User: The target is a bacterial gamma-butyrobetaine hydroxylase-like N-terminal domain-containing protein. Where does my nanobody sit on it?

Target sequence: MQAKSIQRTADGIQIEWQDGHLSVYTAEYLRRACPCAVCKEVPERVTTGFLPAADFSGRKIDILKATPVGWYALQFTFSDGHETGIYSYELLRGICLCAKCRSP

Starting nanobody: QVQLQESGGGVVGPGGSLRLACAFSGRTSSIDSVAWFRQTPGEERDFVAAIEWSDGSTSYGDFVEGRFTITRDNAKNTVNLQMNFLKPEDTADYYCAAMDYYDGFHYKFYWGQGTQVTVSS

The predicted pose of the binder on its target:
Amino acid sequence: MQAKSIQRTADGIQIEWQDGHLSVYTAEYLRRACPCAVCKEVPERVTTGFLPAADFSGRKIDILKATPVGWYALQFTFSDGHETGIYSYELLRGICLCAKCRSP
Amino acid sequence: QVQLQESGGGVVGPGGSLRLACAFSGRTSSIDSVAWFRQTPGEERDFVAAIEWSDGSTSYGDFVEGRFTITRDNAKNTVNLQMNFLKPEDTADYYCAAMDYYDGFHYKFYWGQGTQVTVSS
């Protein structure tokens, strides 16, 4: 799975893929989808397409930085200080919510 | 805008060698990394090798098994892939790619059109 470009949006990021597909992600959605070991212990899984309401009361979640990890992944730095998730491009494409990605 | 052009592909027997070259043109000042990928029909592109612009460090896909070497030639503005001990499973289109990364958030990936490598028994 290969990206063509990654750009900041008002609420998060967008990824244009080499196949021409466009994925748009909010910072909050990505924060809830974090694949790190601590975040994987959340009772509900990202694969259900529905995350429990995180206790972000009074805090807006932003992405402060998106850092490349080799040629296979991104590491995000979130405004709550969380930066331990490594998001592979395969993972990012798999959590795209657009109609073409055929979310179950 | 960066433009990439691969060359050096061809037909070779098993155990043979080829040297691929990726030539860059256009605005190259923000290139962070260059890589080689390969693709067979109906498959996604597989990572072959990468070289980092800042420190020259290299990385390789597991299937390379020490047989390939990526190098940078600043004078010729090229990145080369020396491929030794070629096997039939190395038959693929080989693509070079450049990662243009410049502000901690924005990335652009440039790809060449590919060069065919065929290892025939």

Expert: It covers the target's N-terminal strand and the stretch from Ile63 to Leu74, numbering each chain sequentially. All structures and binding changes here are computed predictions, not measurements. Each step swaps binder residues in the reference, the best design so far.

User: Does Ala35→Leu/Ala97→Ile strengthen binding?

Expert: No, predicted binding gets far weaker. Both alanines lie against target Trp71, and the variant cannot be placed reliably. Larger side chains may crowd that ring. The start remains the reference.

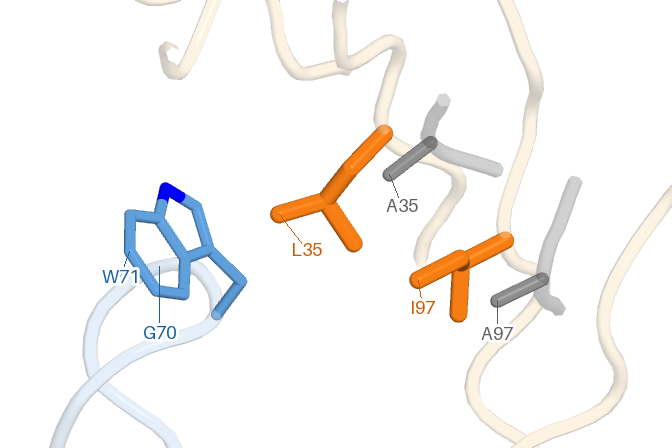
Ala35→Leu/Ala97→Ile near target Gly70 and Trp71, with old side chains gray, new ones orange and target residues blue. Dashes in these pictures mark polar contacts in a single prediction; the discussion ignores those that don't recur across predictions.

User: Is binding worse or better with Ser33→Tyr/Val34→Ile?

Expert: Far worse, as modelled, so both are dropped. Binder Ser33 touches and hydrogen-bonds to target Trp71, which Val34 only grazes. No dependable complex emerges, perhaps because tyrosine cannot fit in serine's space.

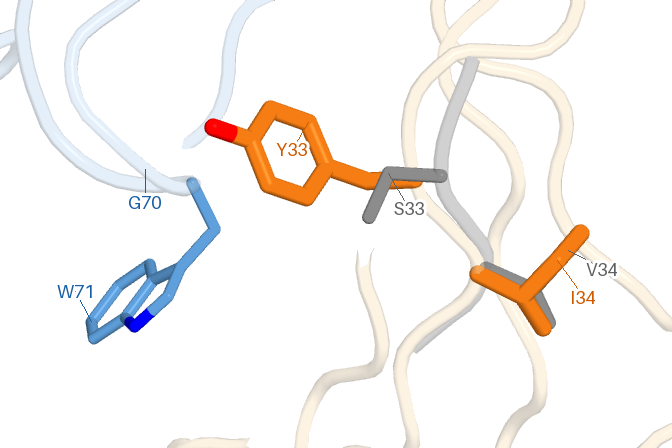
Ser33→Tyr/Val34→Ile beside target Gly70 and Trp71.

User: Met99→Lys/Tyr101→Ile: good idea or bad?

Expert: Bad; predicted binding drops, and the reference stands. Lysine keeps methionine's contacts with target Pro68 and Trp71 and hydrogen-bonds to Gly70's backbone, while isoleucine loses tyrosine's Pro68 contact. A charge among those rings may be costly.

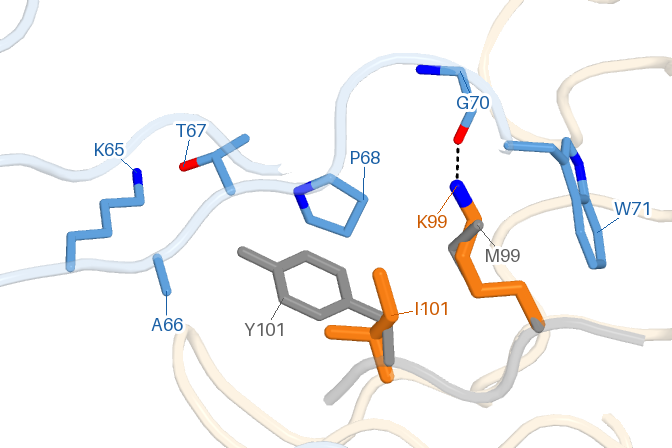
Met99→Lys/Tyr101→Ile with target Pro68, Gly70 and Trp71.

User: Is the effect of Tyr107→Ser/Phe109→Pro on affinity positive, negative or null?

Expert: Strongly negative in the prediction, with no trustworthy pose, so neither stays. The original aromatics cover target Ile6 and pair with that strand's backbone. Both rings disappear, and proline, lacking an amide hydrogen, may disrupt the pairing.

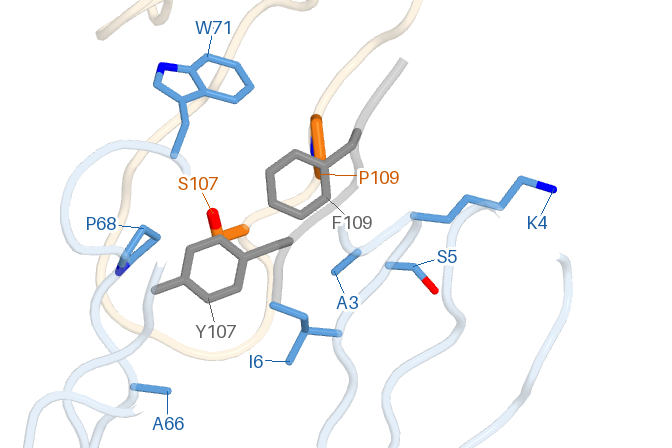
Tyr107→Ser/Phe109→Pro with target Lys4, Ile6, Pro68 and Trp71.

User: Is Ala97→Val/Tyr101→Asp likely to hurt the interaction?

Expert: No, it is predicted to stay about the same, leaving the reference unchanged. Valine still meets target Trp71, though binder Ser33 stops packing there. Aspartate gives up target Pro68, suggesting that tyrosine's contact is dispensable.

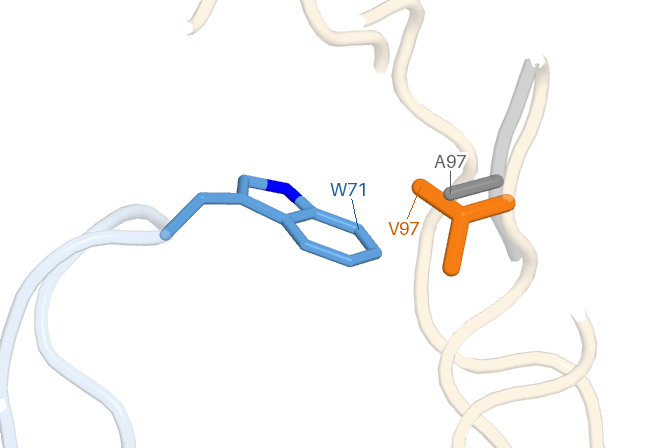
Ala97→Val beside target Trp71.

User: Does Ala35→Val/Gly104→Pro make the binder less effective?

Expert: Yes, far less by prediction, and the pair is discarded. No convincing pose remains. Valine may crowd alanine's neighbor, target Trp71, or proline may disturb glycine's backbone hydrogen bond with target Ala66.

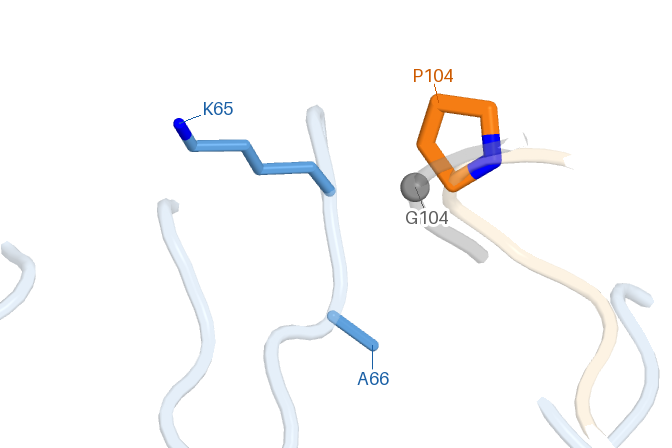
Gly104→Pro near target Lys65 and Ala66.

User: Does Ala35→Pro/Tyr107→Phe strengthen binding?

Expert: No, modelled binding weakens, so the reference holds. Phenylalanine lacks tyrosine's hydroxyl and loses its hydrogen bonds to the target backbone at Ala66 and Thr67. Proline still touches target Trp71, but binder Ser33 and Phe47 stop packing there. Either swap could be responsible.

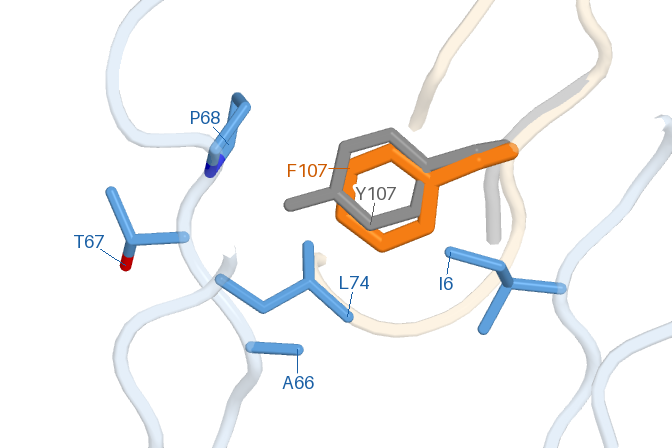
Tyr107→Phe among target Ile6, Ala66, Thr67, Pro68 and Leu74.

User: Is binding worse or better with Tyr101→Gln/Tyr107→Ile?

Expert: Better, as predicted, and this becomes the reference. Glutamine keeps the contact with target Pro68 and adds a hydrogen bond to Ala66's backbone. Isoleucine retains backbone pairing with target Ile6 and nonpolar contact with Ile6 and Pro68. Glutamine may partly replace the hydrogen bonds lost with binder Tyr107.

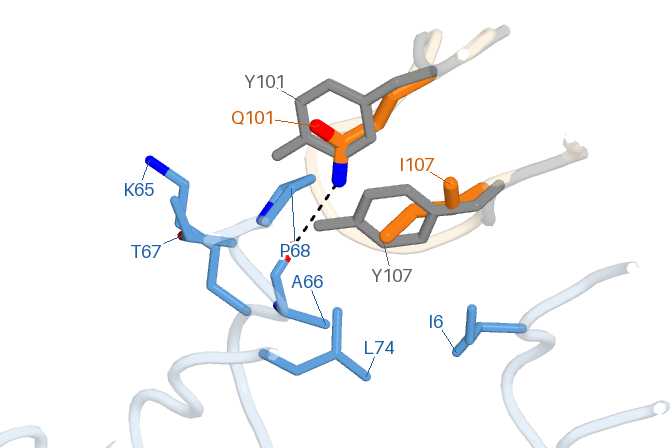
Tyr101→Gln/Tyr107→Ile with target Ile6, Ala66 and Pro68.

User: Gly104→Lys/Phe105→Ala: good idea or bad?

Expert: Neither; predicted binding holds steady, as does the reference. Lysine keeps the backbone bond and reaches target Lys65. Of phenylalanine's broad patch, alanine retains only target Arg8. The ring may be unnecessary, or gain and loss may cancel.

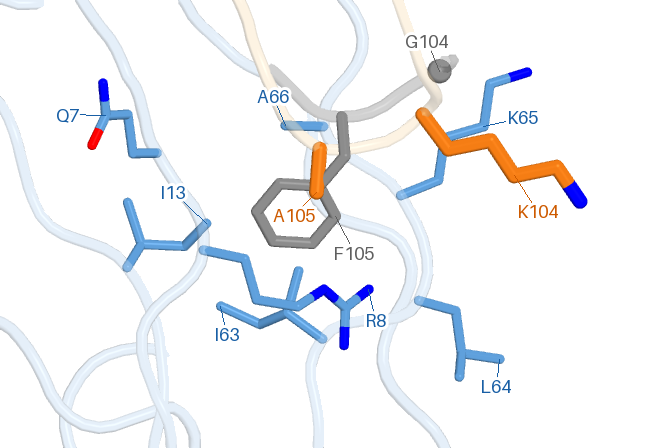
Gly104→Lys/Phe105→Ala with target Arg8, Ile13, Ile63 and Lys65.

User: Is the effect of Ser33→Gly/Met99→Ile positive, negative or null?

Expert: Sharply negative, as computed, so neither is kept. Glycine loses serine's hydrogen bond to target Trp71. Isoleucine preserves methionine's partners, but binder Ala97 and Phe109 lose Trp71 while Ala50 gains it, suggesting the ring sits differently.

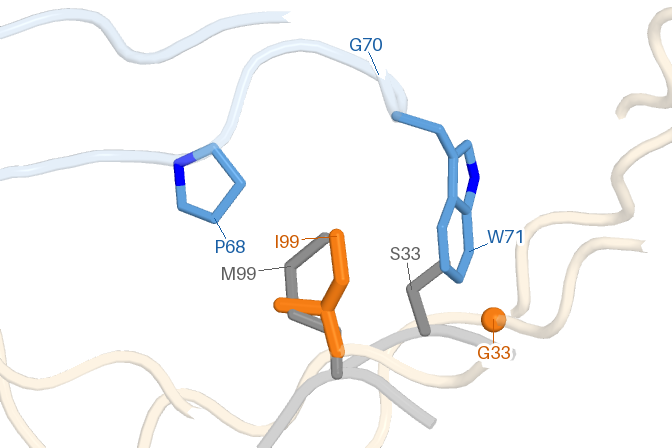
Ser33→Gly/Met99→Ile near target Pro68, Gly70 and Trp71.

User: Is Phe105→Ile/His106→Asp likely to hurt the interaction?

Expert: No, it is expected to help, and both enter the reference. Isoleucine keeps target Arg8 and Ile63 through Lys65, giving up Ile13 and Ala66. Aspartate loses target Gln7 but still hydrogen-bonds to Arg8's backbone. The contacts don't explain the gain, though a negative charge may suit that arginine.

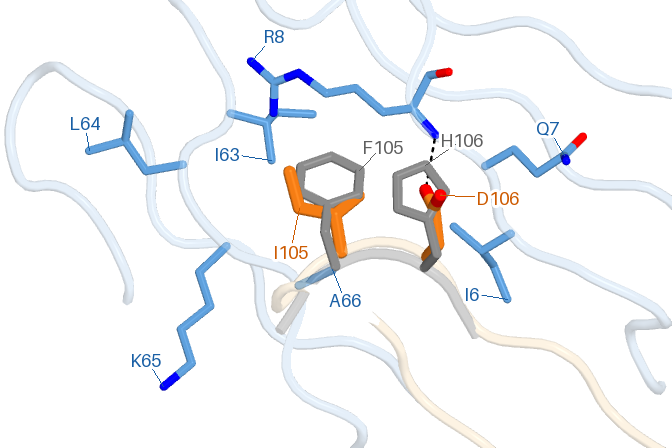
Phe105→Ile/His106→Asp with target Gln7, Arg8, Ile63 and Lys65.

User: Does Ala97→Tyr/Gly104→Tyr make the binder less effective?

Expert: Yes, much less in the model, so both are rejected. Binder Tyr104 adds contact with target Lys65. Binder Tyr97 still touches target Trp71, but that ring's hydrogen bond with binder Ser33 disappears, possibly through crowding.

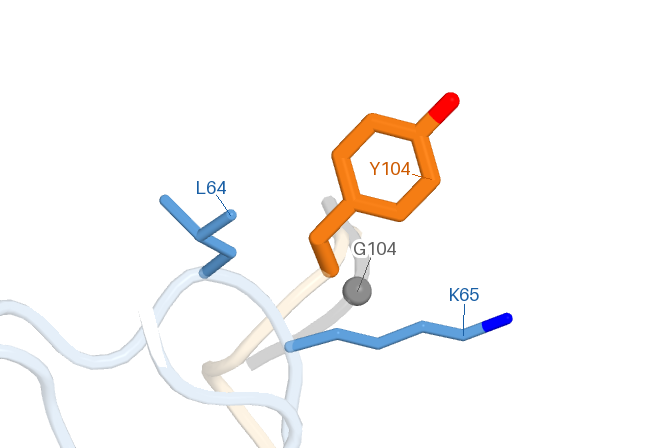
Gly104→Tyr beside target Leu64 and Lys65.

User: Does Gly104→Ser/Ile107→Gly strengthen binding?

Expert: No, predicted binding falls steeply, and the reference stays. Backbone pairing survives, and serine adds a hydrogen bond to target Leu64's backbone. Glycine, however, has no side chain to cover target Ile6 and Pro68, probably the larger effect.

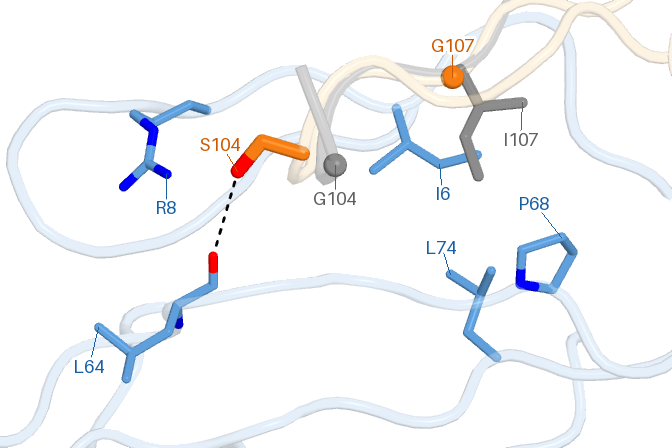
Gly104→Ser/Ile107→Gly with target Ile6, Leu64 and Pro68.

User: Is binding worse or better with Asp32→Tyr/Gly104→Leu?

Expert: Better, as modelled, making this the reference. Aspartate has no lasting target contact, whereas tyrosine rests against target Pro68. Leucine meets target Lys65 and keeps the backbone bond with Ala66. Both plausibly bury more nonpolar surface.

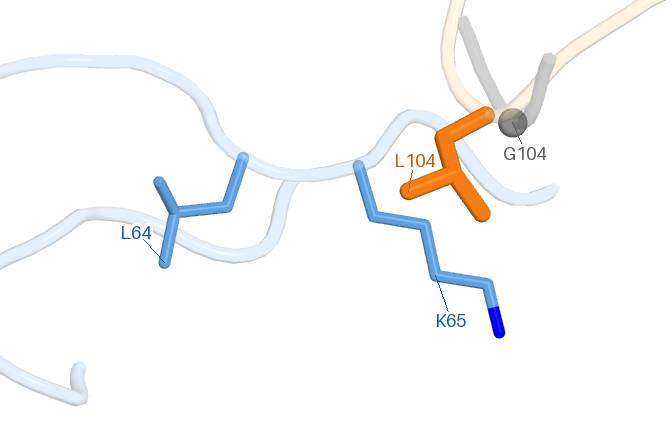
Gly104→Leu beside target Leu64 and Lys65.

User: Tyr32→Met/Ala35→Ile: good idea or bad?

Expert: Bad; expected binding drops, so neither carries forward. Methionine loses tyrosine's contact with target Pro68. Isoleucine touches target Trp71, but binder Ser33 and Ala97 no longer do, as though the added bulk displaces the ring.

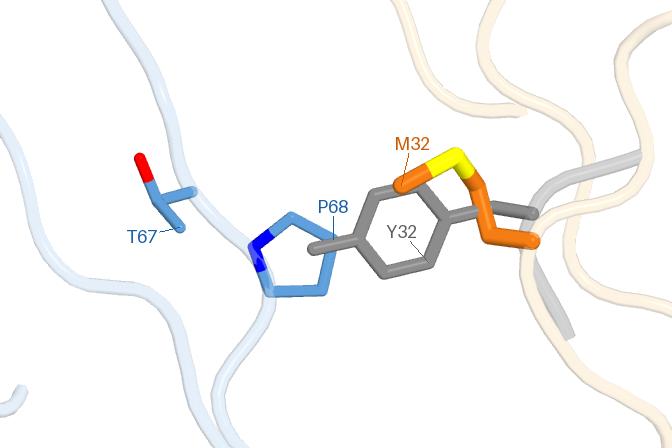
Tyr32→Met near target Thr67 and Pro68.

User: Is the effect of Ala97→Val/Phe109→Leu positive, negative or null?

Expert: Roughly null by prediction, so the reference is unchanged. Both residues still touch target Trp71. Leucine loses packing against target Ala3, Lys4 and Ile6 but preserves backbone pairing with Lys4; what remains appears sufficient.

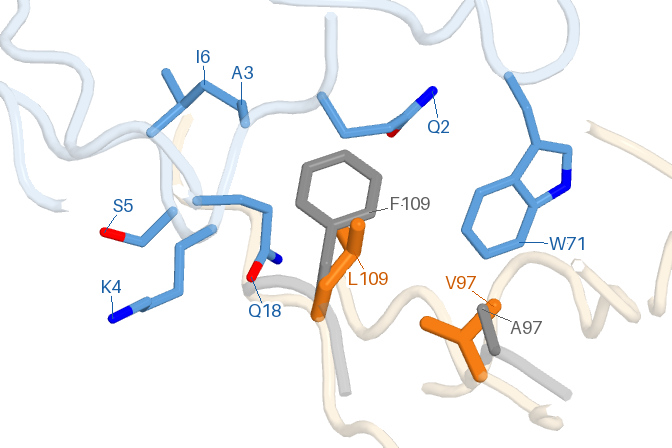
Ala97→Val/Phe109→Leu with target Ala3, Lys4, Ile6 and Trp71.

User: Is Asp106→Ala/Ile107→Pro likely to hurt the interaction?

Expert: Yes, the predicted harm is large, and neither is adopted. Alanine touches target Ile6 but loses aspartate's bond to Arg8's backbone. Proline, unable to donate a backbone hydrogen bond, loses the pairing with target Ile6. Binder Ile105 also sheds contacts, suggesting the loop shifts.

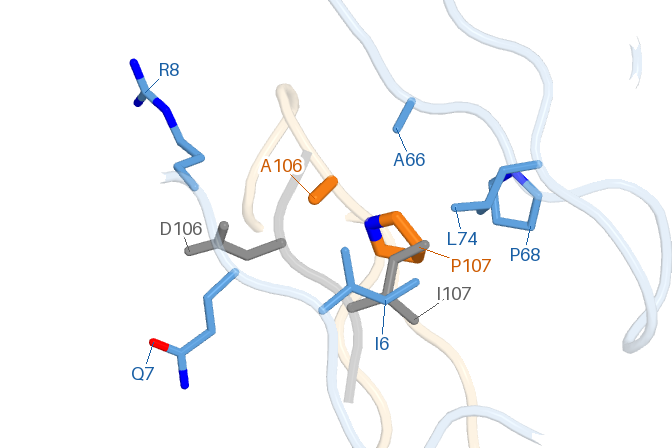
Asp106→Ala/Ile107→Pro with target Ile6, Arg8, Pro68 and Leu74.

User: Which design is best overall, and what does this target want?

Expert: The best carries Asp32→Tyr/Tyr101→Gln/Gly104→Leu/Phe105→Ile/His106→Asp/Tyr107→Ile and is predicted to bind far better than the start.

Final nanobody: QVQLQESGGGVVGPGGSLRLACAFSGRTSSIYSVAWFRQTPGEERDFVAAIEWSDGSTSYGDFVEGRFTITRDNAKNTVNLQMNFLKPEDTADYYCAAMDQYDLIDIKFYWGQGTQVTVSS

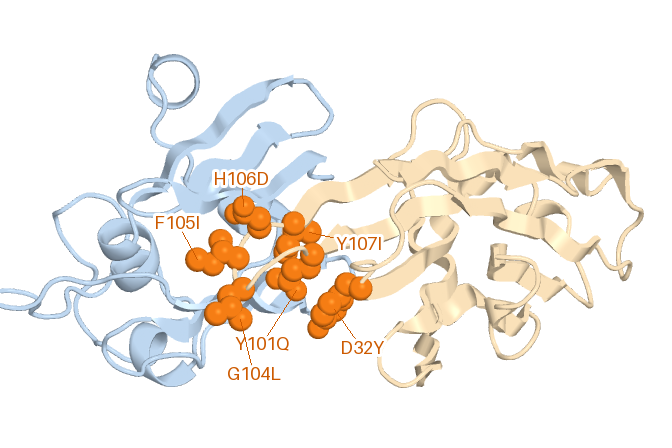
The final complex, with the target pale blue, the binder pale orange and side chains that differ from the start as orange spheres.

Because the swaps come in pairs, preferences at single positions are inferences. The predictions favor a roomy pocket for target Trp71, with hydrogen-bonding serine at binder position 33, alanine at 35 and alanine or valine at 97, lined by binder Phe37, Phe47 and Met99.

They also favor backbone pairing from binder positions 104, 107 and 109, in the CDR3 loop, to target Ala66, Ile6 and Lys4 respectively. Nonpolar side chains suit this stretch: leucine at 104, isoleucine at 105 and 107, and phenylalanine or leucine at 109. Around it, binder Gln101 and Asp106 offer polar groups to the target's backbone, while binder Tyr32 covers target Pro68.

The predictions disfavor bulk at binder positions 33 and 35, glycine at 33, an aromatic at 97, a tiny side chain at 107, and proline wherever the backbones pair.